# Editing an antibody Fv against an anaerobic benzoate catabolism regulator

The target is a bacterial transcriptional regulator of anaerobic benzoate catabolism, or possibly one domain of it. The site comprises several helical segments and their adjoining loops.

Target sequence: MAAKEILSKVGKRVRDLREAKGWSQEELGFQSGLHRNYIGGIERGERNLALLNLEKLAKALGVHARDLLP

Starting Fv: VH: QVQLVQSGAEVKKPGASVKVSCKGSGYTFIDYDIHWVRQAPGQRLEWIGEIGPKSRRPKYNQKFKGRVTLTVDISASTAYMELSSLRSEDTAVYYCARDVFLRLVLVFDIWGQGTLVTVSS VL: DVVMTQSPLSLPVTPGEPASISCRSSQSLLFSDGNNYLNWYLQKPGQSPQLLIYGASNRASGVPDRFSGSGSGTDFTLKISRVEAEDVGVYYCMQLLRGTATFGQGTKVEIK

This is the structural model for those sequences.
Amino acid sequence: MAAKEILSKVGKRVRDLREAKGWSQEELGFQSGLHRNYIGGIERGERNLALLNLEKLAKALGVHARDLLP
Amino acid sequence: QVQLVQSGAEVKKPGASVKVSCKGSGYTFIDYDIHWVRQAPGQRLEWIGEIGPKSRRPKYNQKFKGRVTLTVDISASTAYMELSSLRSEDTAVYYCARDVFLRLVLVFDIWGQGTLVTVSS
Amino acid sequence: DVVMTQSPLSLPVTPGEPASISCRSSQSLLFSDGNNYLNWYLQKPGQSPQLLIYGASNRASGVPDRFSGSGSGTDFTLKISRVEAEDVGVYYCMQLLRGTATFGQGTKVEIK
Repeated sequence: MAAKEILSKVGKRVRDLREAKGWSQEELGFQSGLHRNYIGGIERGERNLALLNLEKLAKALGVHARDLLP
Repeated sequence: QVQLVQSGAEVKKPGASVKVSCKGSGYTFIDYDIHWVRQAPGQRLEWIGEIGPKSRRPKYNQKFKGRVTLTVDISASTAYMELSSLRSEDTAVYYCARDVFLRLVLVFDIWGQGTLVTVSS
Repeated sequence: DVVMTQSPLSLPVTPGEPASISCRSSQSLLFSDGNNYLNWYLQKPGQSPQLLIYGASNRASGVPDRFSGSGSGTDFTLKISRVEAEDVGVYYCMQLLRGTATFGQGTKVEIK
């Protein structure tokens, strides 16, 4: 369904930006204040993440929240 | 204005250590990683390492591992690079730079003015 | 490690003439997001490097349109359509991907 597709696209963007910085999921967790396992679920498109957590990820990665959305 | 301001030139003898500072201003210092790069006379720019102010977990070019230490003082908005066991080959201008994403590509957008370190016997 | 190789290393030019600089990387810089993580810097005499082109082909803010970048993967080119006196300095290609940076040898552009 469409909701699962957007979660997958957001997850891929998070992973791509994290890897471009050379960060592990644990490091992104530390930078964002989110748990590593939650980051893993987001990147795999398995979590319906809250808007505030999207903002935490964007800040940690040094991008705007809109850059994480397709 | 966003800037990185480095400490002044240093003259050192072989075997000594040097610590170069890099103070960020005009932006939220803890939001950005700081990289260190050097340029020996007539040589290419050479990456030394990076450190995130929030995580304080440095990453080093393997060439310098064991001789370089990167640290951060968040309250002073300042990054430091310390290089030990200096040799004449370490004579160079040392730069700090911050990374950012521009249109989702990593760049060094702001550089310090450079710090000349001269190692002479 | 990624090795960056520039040519030529020295480029004397006559003002008003074009210049072209090549950069090759030992590994592809085309990342999984579809972007090339290849940047060009100009270091004018006595100055810090300044960003000129990012992502292979995007001009940084304030950079004149006589500068253009092209290429993808492992082969990249910087062109100056009409060299001006203020363009003298050393041009570096640089990769910044997976948290590390490497630079080409530099191309010294000077007025002959």

Heavy- and light-chain residues carry the prefixes H: and L:, and target residues carry none. Numbering runs sequentially along each chain. All structures and binding effects are computed, not measured.

Initially, H:Asp33 and H:Asp99 form salt bridges with Lys21, while hydrophobic CDR-H3 residues cover Leu17, Ala20, Leu61 and Val63. CDR-H2 meets Glu27, Phe30 and Gln31, and the light chain gathers around Asp16 and Ala20. Each design is made from, and compared with, the best so far, called the parent.

## 1. H:F101V and L:D33Y

H:Phe101 in CDR-H3 lies against Leu17, Ala20, Lys21, Leu61 and Val63, and L:Asp33 in CDR-L1 touches Asp16. In silico, the double variant's affinity declines sharply relative to the parent. No reliable complex emerges. Valine may be too short for this site, although this design cannot separate the edits. Neither is kept.

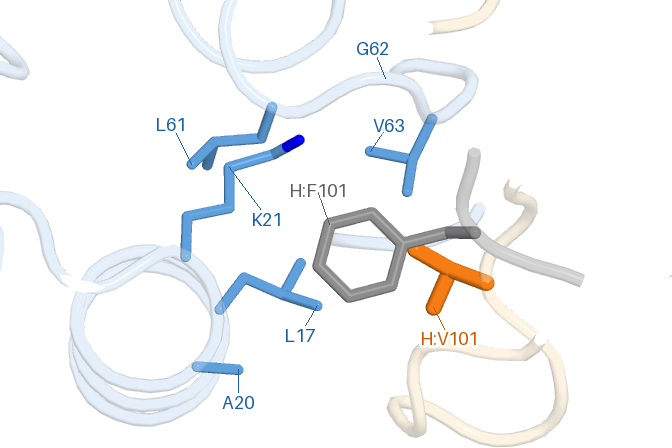
H:F101V beside Leu17, Ala20, Lys21, Leu61 and Val63, with the old side chain gray, the new one orange and target residues blue. In every panel, a dashed line is a polar contact in that particular model; some don't hold up in repeat predictions, and the text doesn't count them.

## 2. L:Y37W

L:Tyr37 in CDR-L1 rests on Ala20. When it comes to L:Y37W, predicted binding gets much worse. The Fv cannot be placed with confidence, so crowding by the larger indole ring is only a possible explanation. Tyrosine stays.

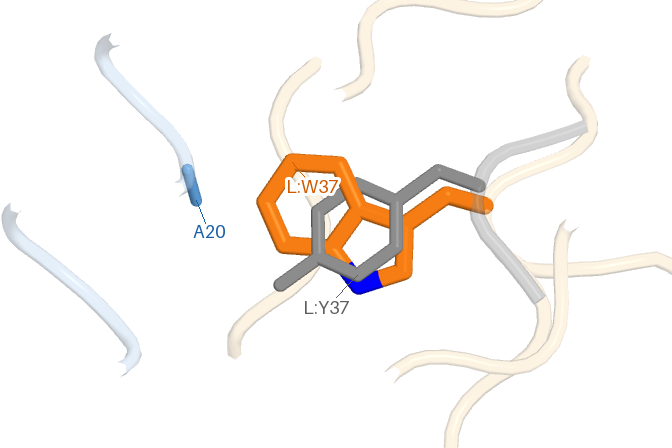
L:Y37W beside Ala20.

## 3. L:S32T and L:R98K

L:Ser32 in CDR-L1 hydrogen-bonds to Asp16 and, through its backbone, to Lys12. L:Arg98 in CDR-L3 bonds backbone to backbone with Ala20. Together, these edits tend to leave modelled binding alone. The same bonds persist, plausibly because threonine retains a hydroxyl and the Ala20 bond uses no side-chain atoms. The parent is unchanged.

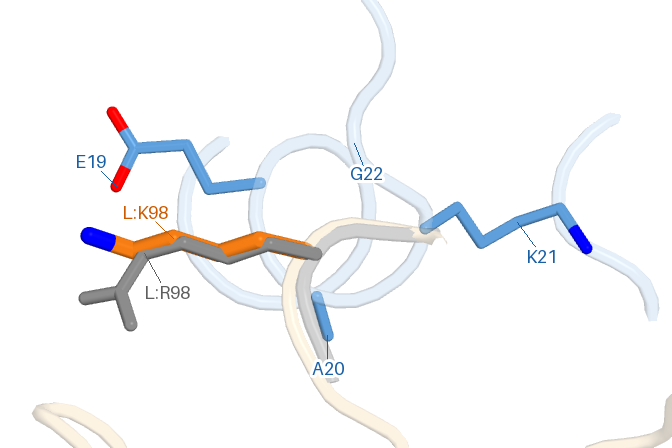
L:R98K beside Glu19, Ala20, Lys21 and Gly22.

## 4. H:G52L

H:Gly52 in CDR-H2 has no persistent contact with the target. With H:G52L on the binder, predicted binding is up against the parent. Leucine settles against Trp23 and Glu27, probably filling space that glycine leaves empty and burying some of the tryptophan's surface. This design becomes the parent.

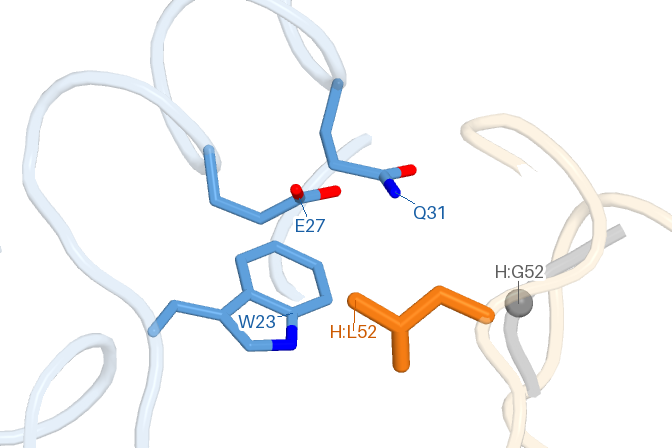
H:G52L beside Trp23, Glu27 and Gln31.

## 5. H:R57H and L:R98Y

H:Arg57 in CDR-H2 forms a salt bridge with Glu27, and L:Arg98 makes its backbone bond to Ala20. By prediction, the pair probably impairs binding. Histidine offers Glu27 a hydrogen bond in place of the salt bridge, while tyrosine keeps the Ala20 bond and adds contact with Glu19. Losing the charge pair may outweigh that addition. Both edits are dropped.

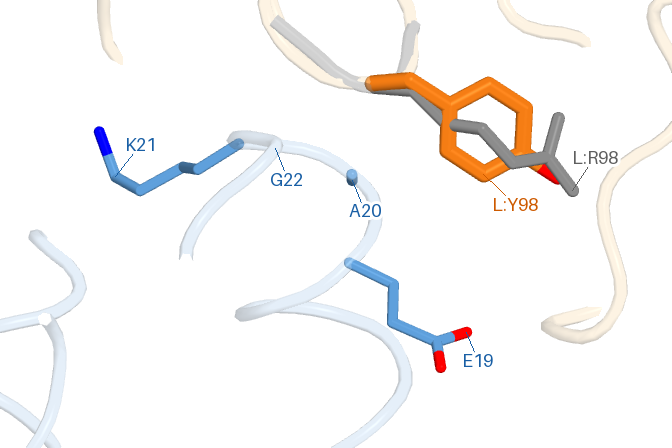
L:R98Y beside Glu19, Ala20, Lys21 and Gly22.

## 6. H:F101R and L:R98K

H:Phe101 occupies the largely nonpolar patch around Leu17 and Leu61, and L:Arg98 holds the Ala20 backbone. Should both edits be made, recognition of the target is expected to improve. H:Arg101 stays against Leu17 and hydrogen-bonds to the backbones of Leu17 and Leu61. L:Lys98 keeps its bond to Ala20, although neighbouring L:Gly99 loses its own.

Arginine may suit this patch because its aliphatic stem can lie on leucine while its tip reaches backbone carbonyls. The neutral design 3 also contains L:R98K, which points toward H:F101R without isolating it. Both edits pass into the new parent.

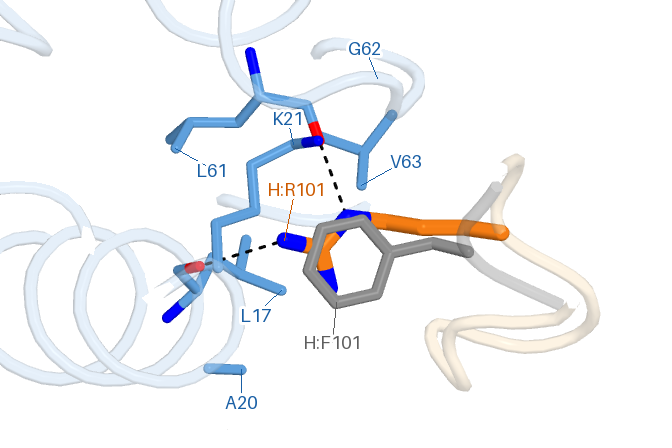
H:F101R beside Leu17, Ala20, Lys21, Leu61 and Val63.

## 7. H:L52Y and H:K54R

In CDR-H2, H:Leu52 contacts Trp23 and Glu27, while H:Lys54 lies along Gln31 and hydrogen-bonds to its backbone. In silico, this variant's affinity falls below the parent's. Tyrosine keeps only Trp23, and arginine touches Gln31 without the bond. The bulkier pair may fit less closely, despite a new salt bridge between H:Arg57 and Glu26. The parent stands.

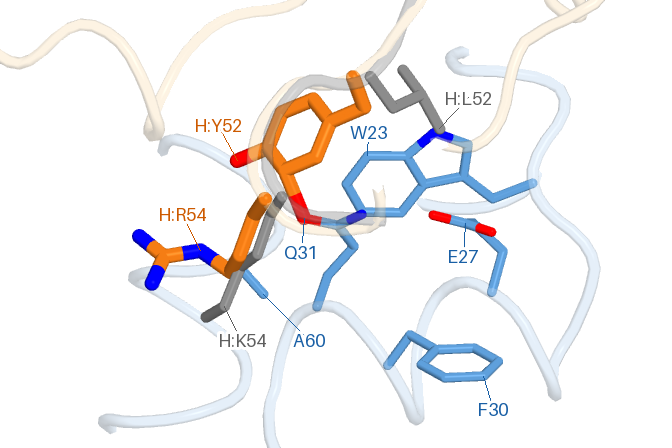
H:L52Y and H:K54R beside Trp23, Glu27, Phe30 and Gln31.

## 8. H:S55I and L:S32Y

H:Ser55 in CDR-H2 hydrogen-bonds to Glu27 and touches Phe30, and L:Ser32 bonds to Asp16 and Lys12. As for replacing both serines, computed binding gets worse. The Phe30 and Lys12 contacts survive, but the bonds to Glu27 and Asp16 disappear, as does their packing with H:Leu52 and L:Asp33, respectively. Small hydroxyl side chains seem better suited to these carboxylates. Both serines stay.

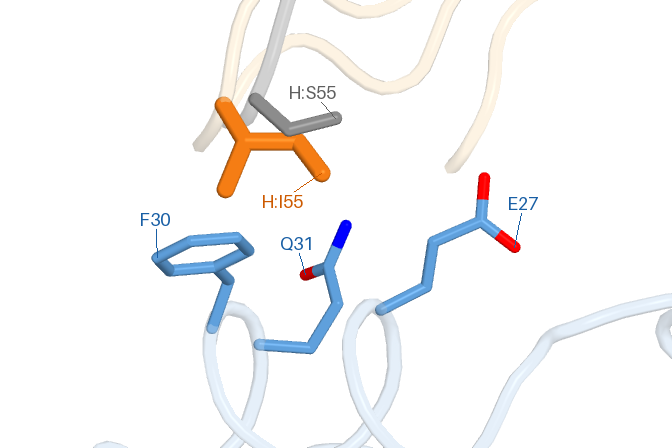
H:S55I beside Glu27, Phe30 and Gln31.

## 9. H:R101L and L:G99K

H:Arg101 bonds to the Leu17 and Leu61 backbones, while L:Gly99 in CDR-L3 only grazes Ala20, Lys21 and Gly22. This combination tends to worsen predicted binding severely. The complex is too uncertain for contacts to be assigned. Leucine cannot make arginine's side-chain bonds, and lysine may not fit where glycine sits, so either could be responsible. Neither is retained.

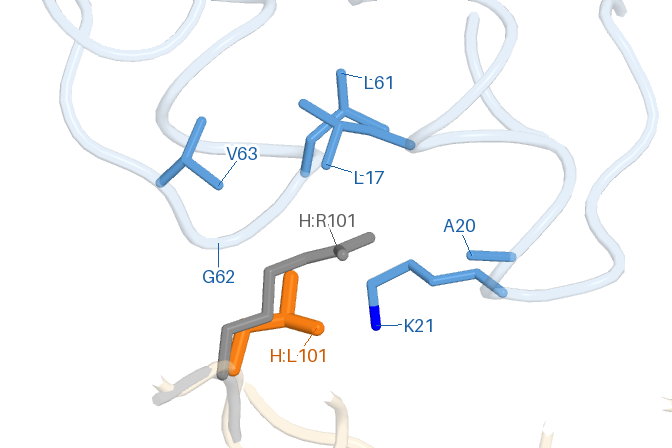
H:R101L, overlaid on the parent's pose, beside Leu17, Ala20, Lys21, Leu61 and Val63.

## 10. H:K54T

H:Lys54 lies against Gln31 and bonds to its backbone. With H:K54T alone on the binder, predicted binding is far down against the parent. Threonine scarcely reaches Gln31, suggesting that this position needs lysine's length and terminal amine. Lysine stays.

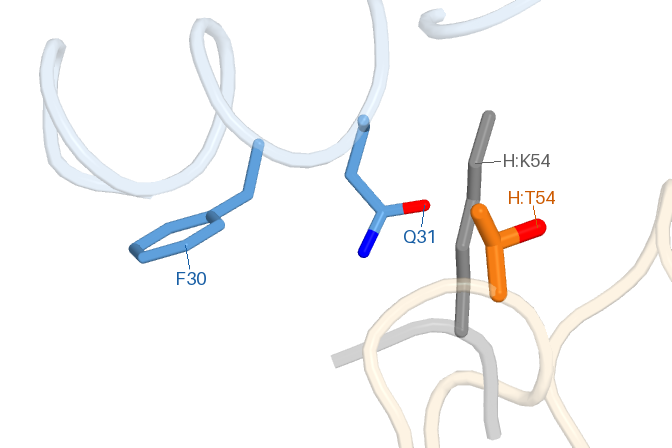
H:K54T beside Phe30 and Gln31.

## 11. L:L97R

L:Leu97 in CDR-L3 sits against Ala20. As modelled, L:L97R probably impairs binding. Arginine makes only glancing contact with Ala20, and CDR-L1 loosens: L:Phe31 leaves Glu19, L:Ser32 leaves Lys12 and L:Asp33 leaves Asp16. Bonds return from H:Lys59 to the Gly22 backbone and from L:Gly99 to the Ala20 backbone, apparently without compensating. The alanine methyl likely prefers a nonpolar neighbour, and leucine is retained.

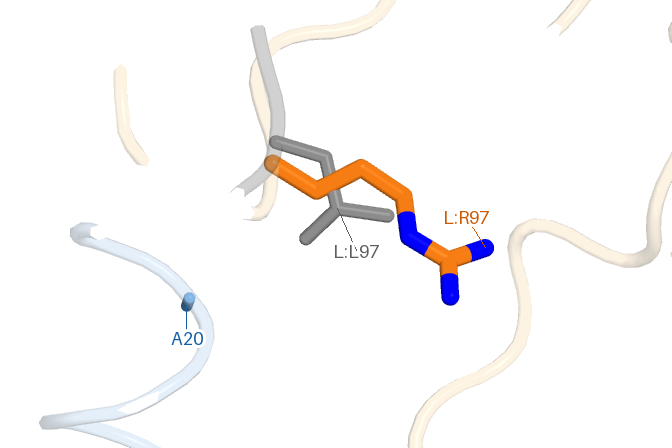
L:L97R beside Ala20.

## 12. L:D33Y

L:Asp33 touches Asp16. Should L:D33Y be made, recognition is predicted to continue essentially unaltered. Tyrosine reaches Arg13 and Leu17 and hydrogen-bonds to the Asp67 backbone, but L:Ser32 trades its bonds to Lys12 and Asp16 for simple contact with Asp16. Gains and losses may cancel, and the edit is not kept. Its neutrality suggests that H:F101V drives the loss in design 1, although the parents differ.

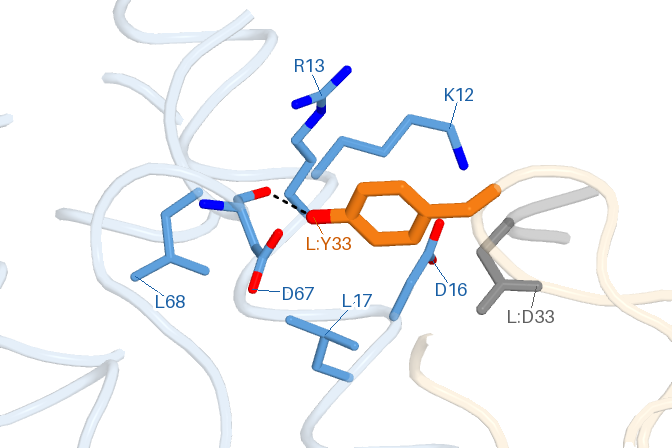
L:D33Y beside Lys12, Arg13, Asp16, Leu17 and Asp67.

## 13. H:D33M

H:Asp33 in CDR-H1 forms a salt bridge with Lys21. In silico, the H:D33M variant's affinity declines relative to the parent. Methionine contacts Trp23 instead, and H:Asp99 also loses its bridge to Lys21. The aspartates appear to hold this lysine jointly, in a way that nonpolar contact does not replace. The edit is dropped.

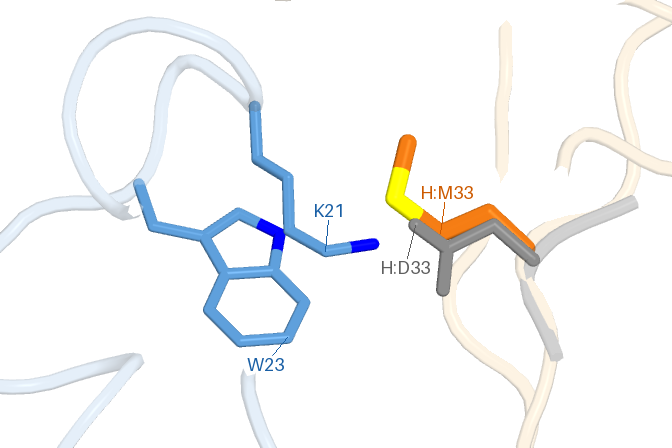
H:D33M beside Lys21 and Trp23.

## 14. H:K54R and H:L106P

H:Lys54 bonds to Gln31, and H:Leu106 in CDR-H3 covers Ala20 and Lys21. When it comes to this pair, modelled binding gets far worse. H:Arg54 lies near the like-charged target Lys59, and proline makes no lasting contact. H:Leu52 and H:Ser55 lose Glu27, and H:Ser55 also loses Phe30, although H:Arg57 gains Phe30 and H:Arg101 gains Val63. Charge repulsion and a proline-altered loop could both contribute. Neither edit is carried forward.

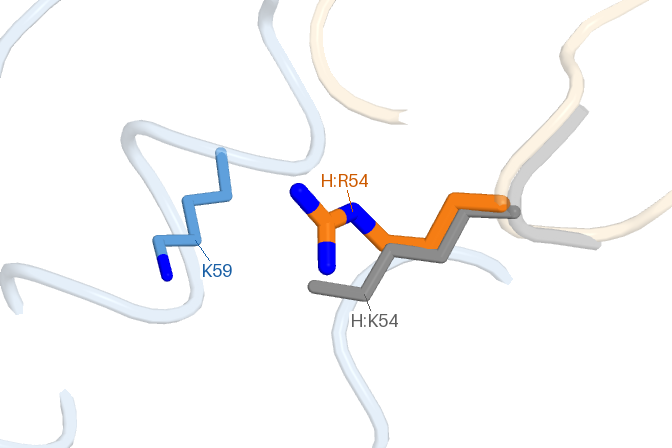
H:K54R beside target Lys59, with the parent overlaid on the new pose.

## 15. H:L52G and L:K98P

H:Leu52 contacts Trp23 and Glu27, and L:Lys98 bonds to the Ala20 backbone. Taken together, the edits tend to worsen computed binding greatly. No dependable pose is found. Glycine removes the side chain favored in design 4, while proline lacks an amide hydrogen and may disrupt the backbone pairing with Ala20. The parent is retained.

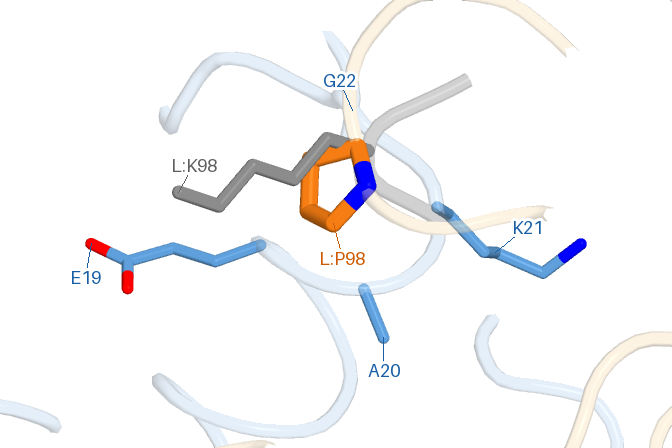
L:K98P, overlaid on the parent's pose, beside Glu19, Ala20, Lys21 and Gly22.

## 16. H:R101Y and H:L106W

H:Arg101 bonds to the Leu17 and Leu61 backbones, and H:Leu106 rests on Ala20 and Lys21. With both aromatics on the binder, predicted binding is steeply down. Tyrosine hydrogen-bonds to Arg13 and contacts Leu17, Val63 and Asp67, while tryptophan meets Leu17 and Lys21. H:Arg57 gains Phe30, and L:Gly99 regains its Ala20 bond.

However, the bonds made by H:Arg101 vanish, H:Lys54 leaves Gln31 and H:Leu52 leaves Glu27. Added bulk in CDR-H3 may displace CDR-H2. Both edits are dropped.

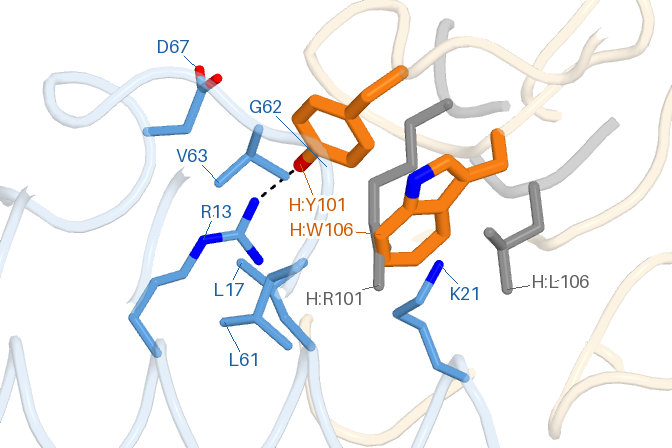
H:R101Y and H:L106W beside Arg13, Leu17, Lys21, Leu61, Val63 and Asp67.

## The resulting Fv and the target's preferences

Design 6 is the best overall. It carries H:G52L, H:F101R and L:R98K, has a confidently modelled interface and is predicted to bind far better than the starting Fv.

Final Fv: VH: QVQLVQSGAEVKKPGASVKVSCKGSGYTFIDYDIHWVRQAPGQRLEWIGEILPKSRRPKYNQKFKGRVTLTVDISASTAYMELSSLRSEDTAVYYCARDVRLRLVLVFDIWGQGTLVTVSS VL: DVVMTQSPLSLPVTPGEPASISCRSSQSLLFSDGNNYLNWYLQKPGQSPQLLIYGASNRASGVPDRFSGSGSGTDFTLKISRVEAEDVGVYYCMQLLKGTATFGQGTKVEIK

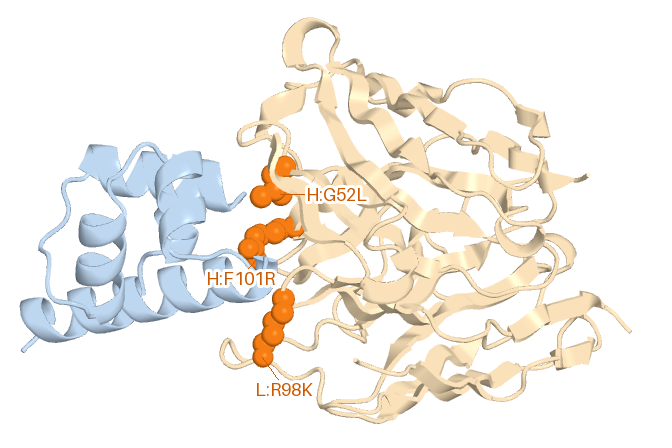
The final complex, with the target pale blue, the binder pale orange and side chains that differ from the start as orange spheres.

The predictions favor acidic partners for Lys21 at H:33 and H:99, and close packing around Ala20 from L:Phe31, L:Tyr37, L:Leu97 and H:Leu106. At H:101 they point to arginine, which combines contact with Leu17 and hydrogen bonds to the target backbone. In CDR-H2 they favor leucine at H:52 against Trp23, lysine at H:54 reaching Gln31, and H:Ser55 and H:Arg57 as polar partners for Glu27. The light chain offers some latitude, with serine or threonine at L:32, aspartate or tyrosine at L:33, and arginine or lysine at L:98.

Single edits argue against shortening H:Lys54, removing the charge of H:Asp33, enlarging L:Tyr37 or placing a charge at L:97. Paired edits suggest, less certainly, avoiding proline at H:106 or L:98, aliphatic residues at H:101 and extra aromatic bulk in CDR-H3. New contacts bring little predicted benefit when they cost the polar bonds to Lys21, Glu27 or Gln31.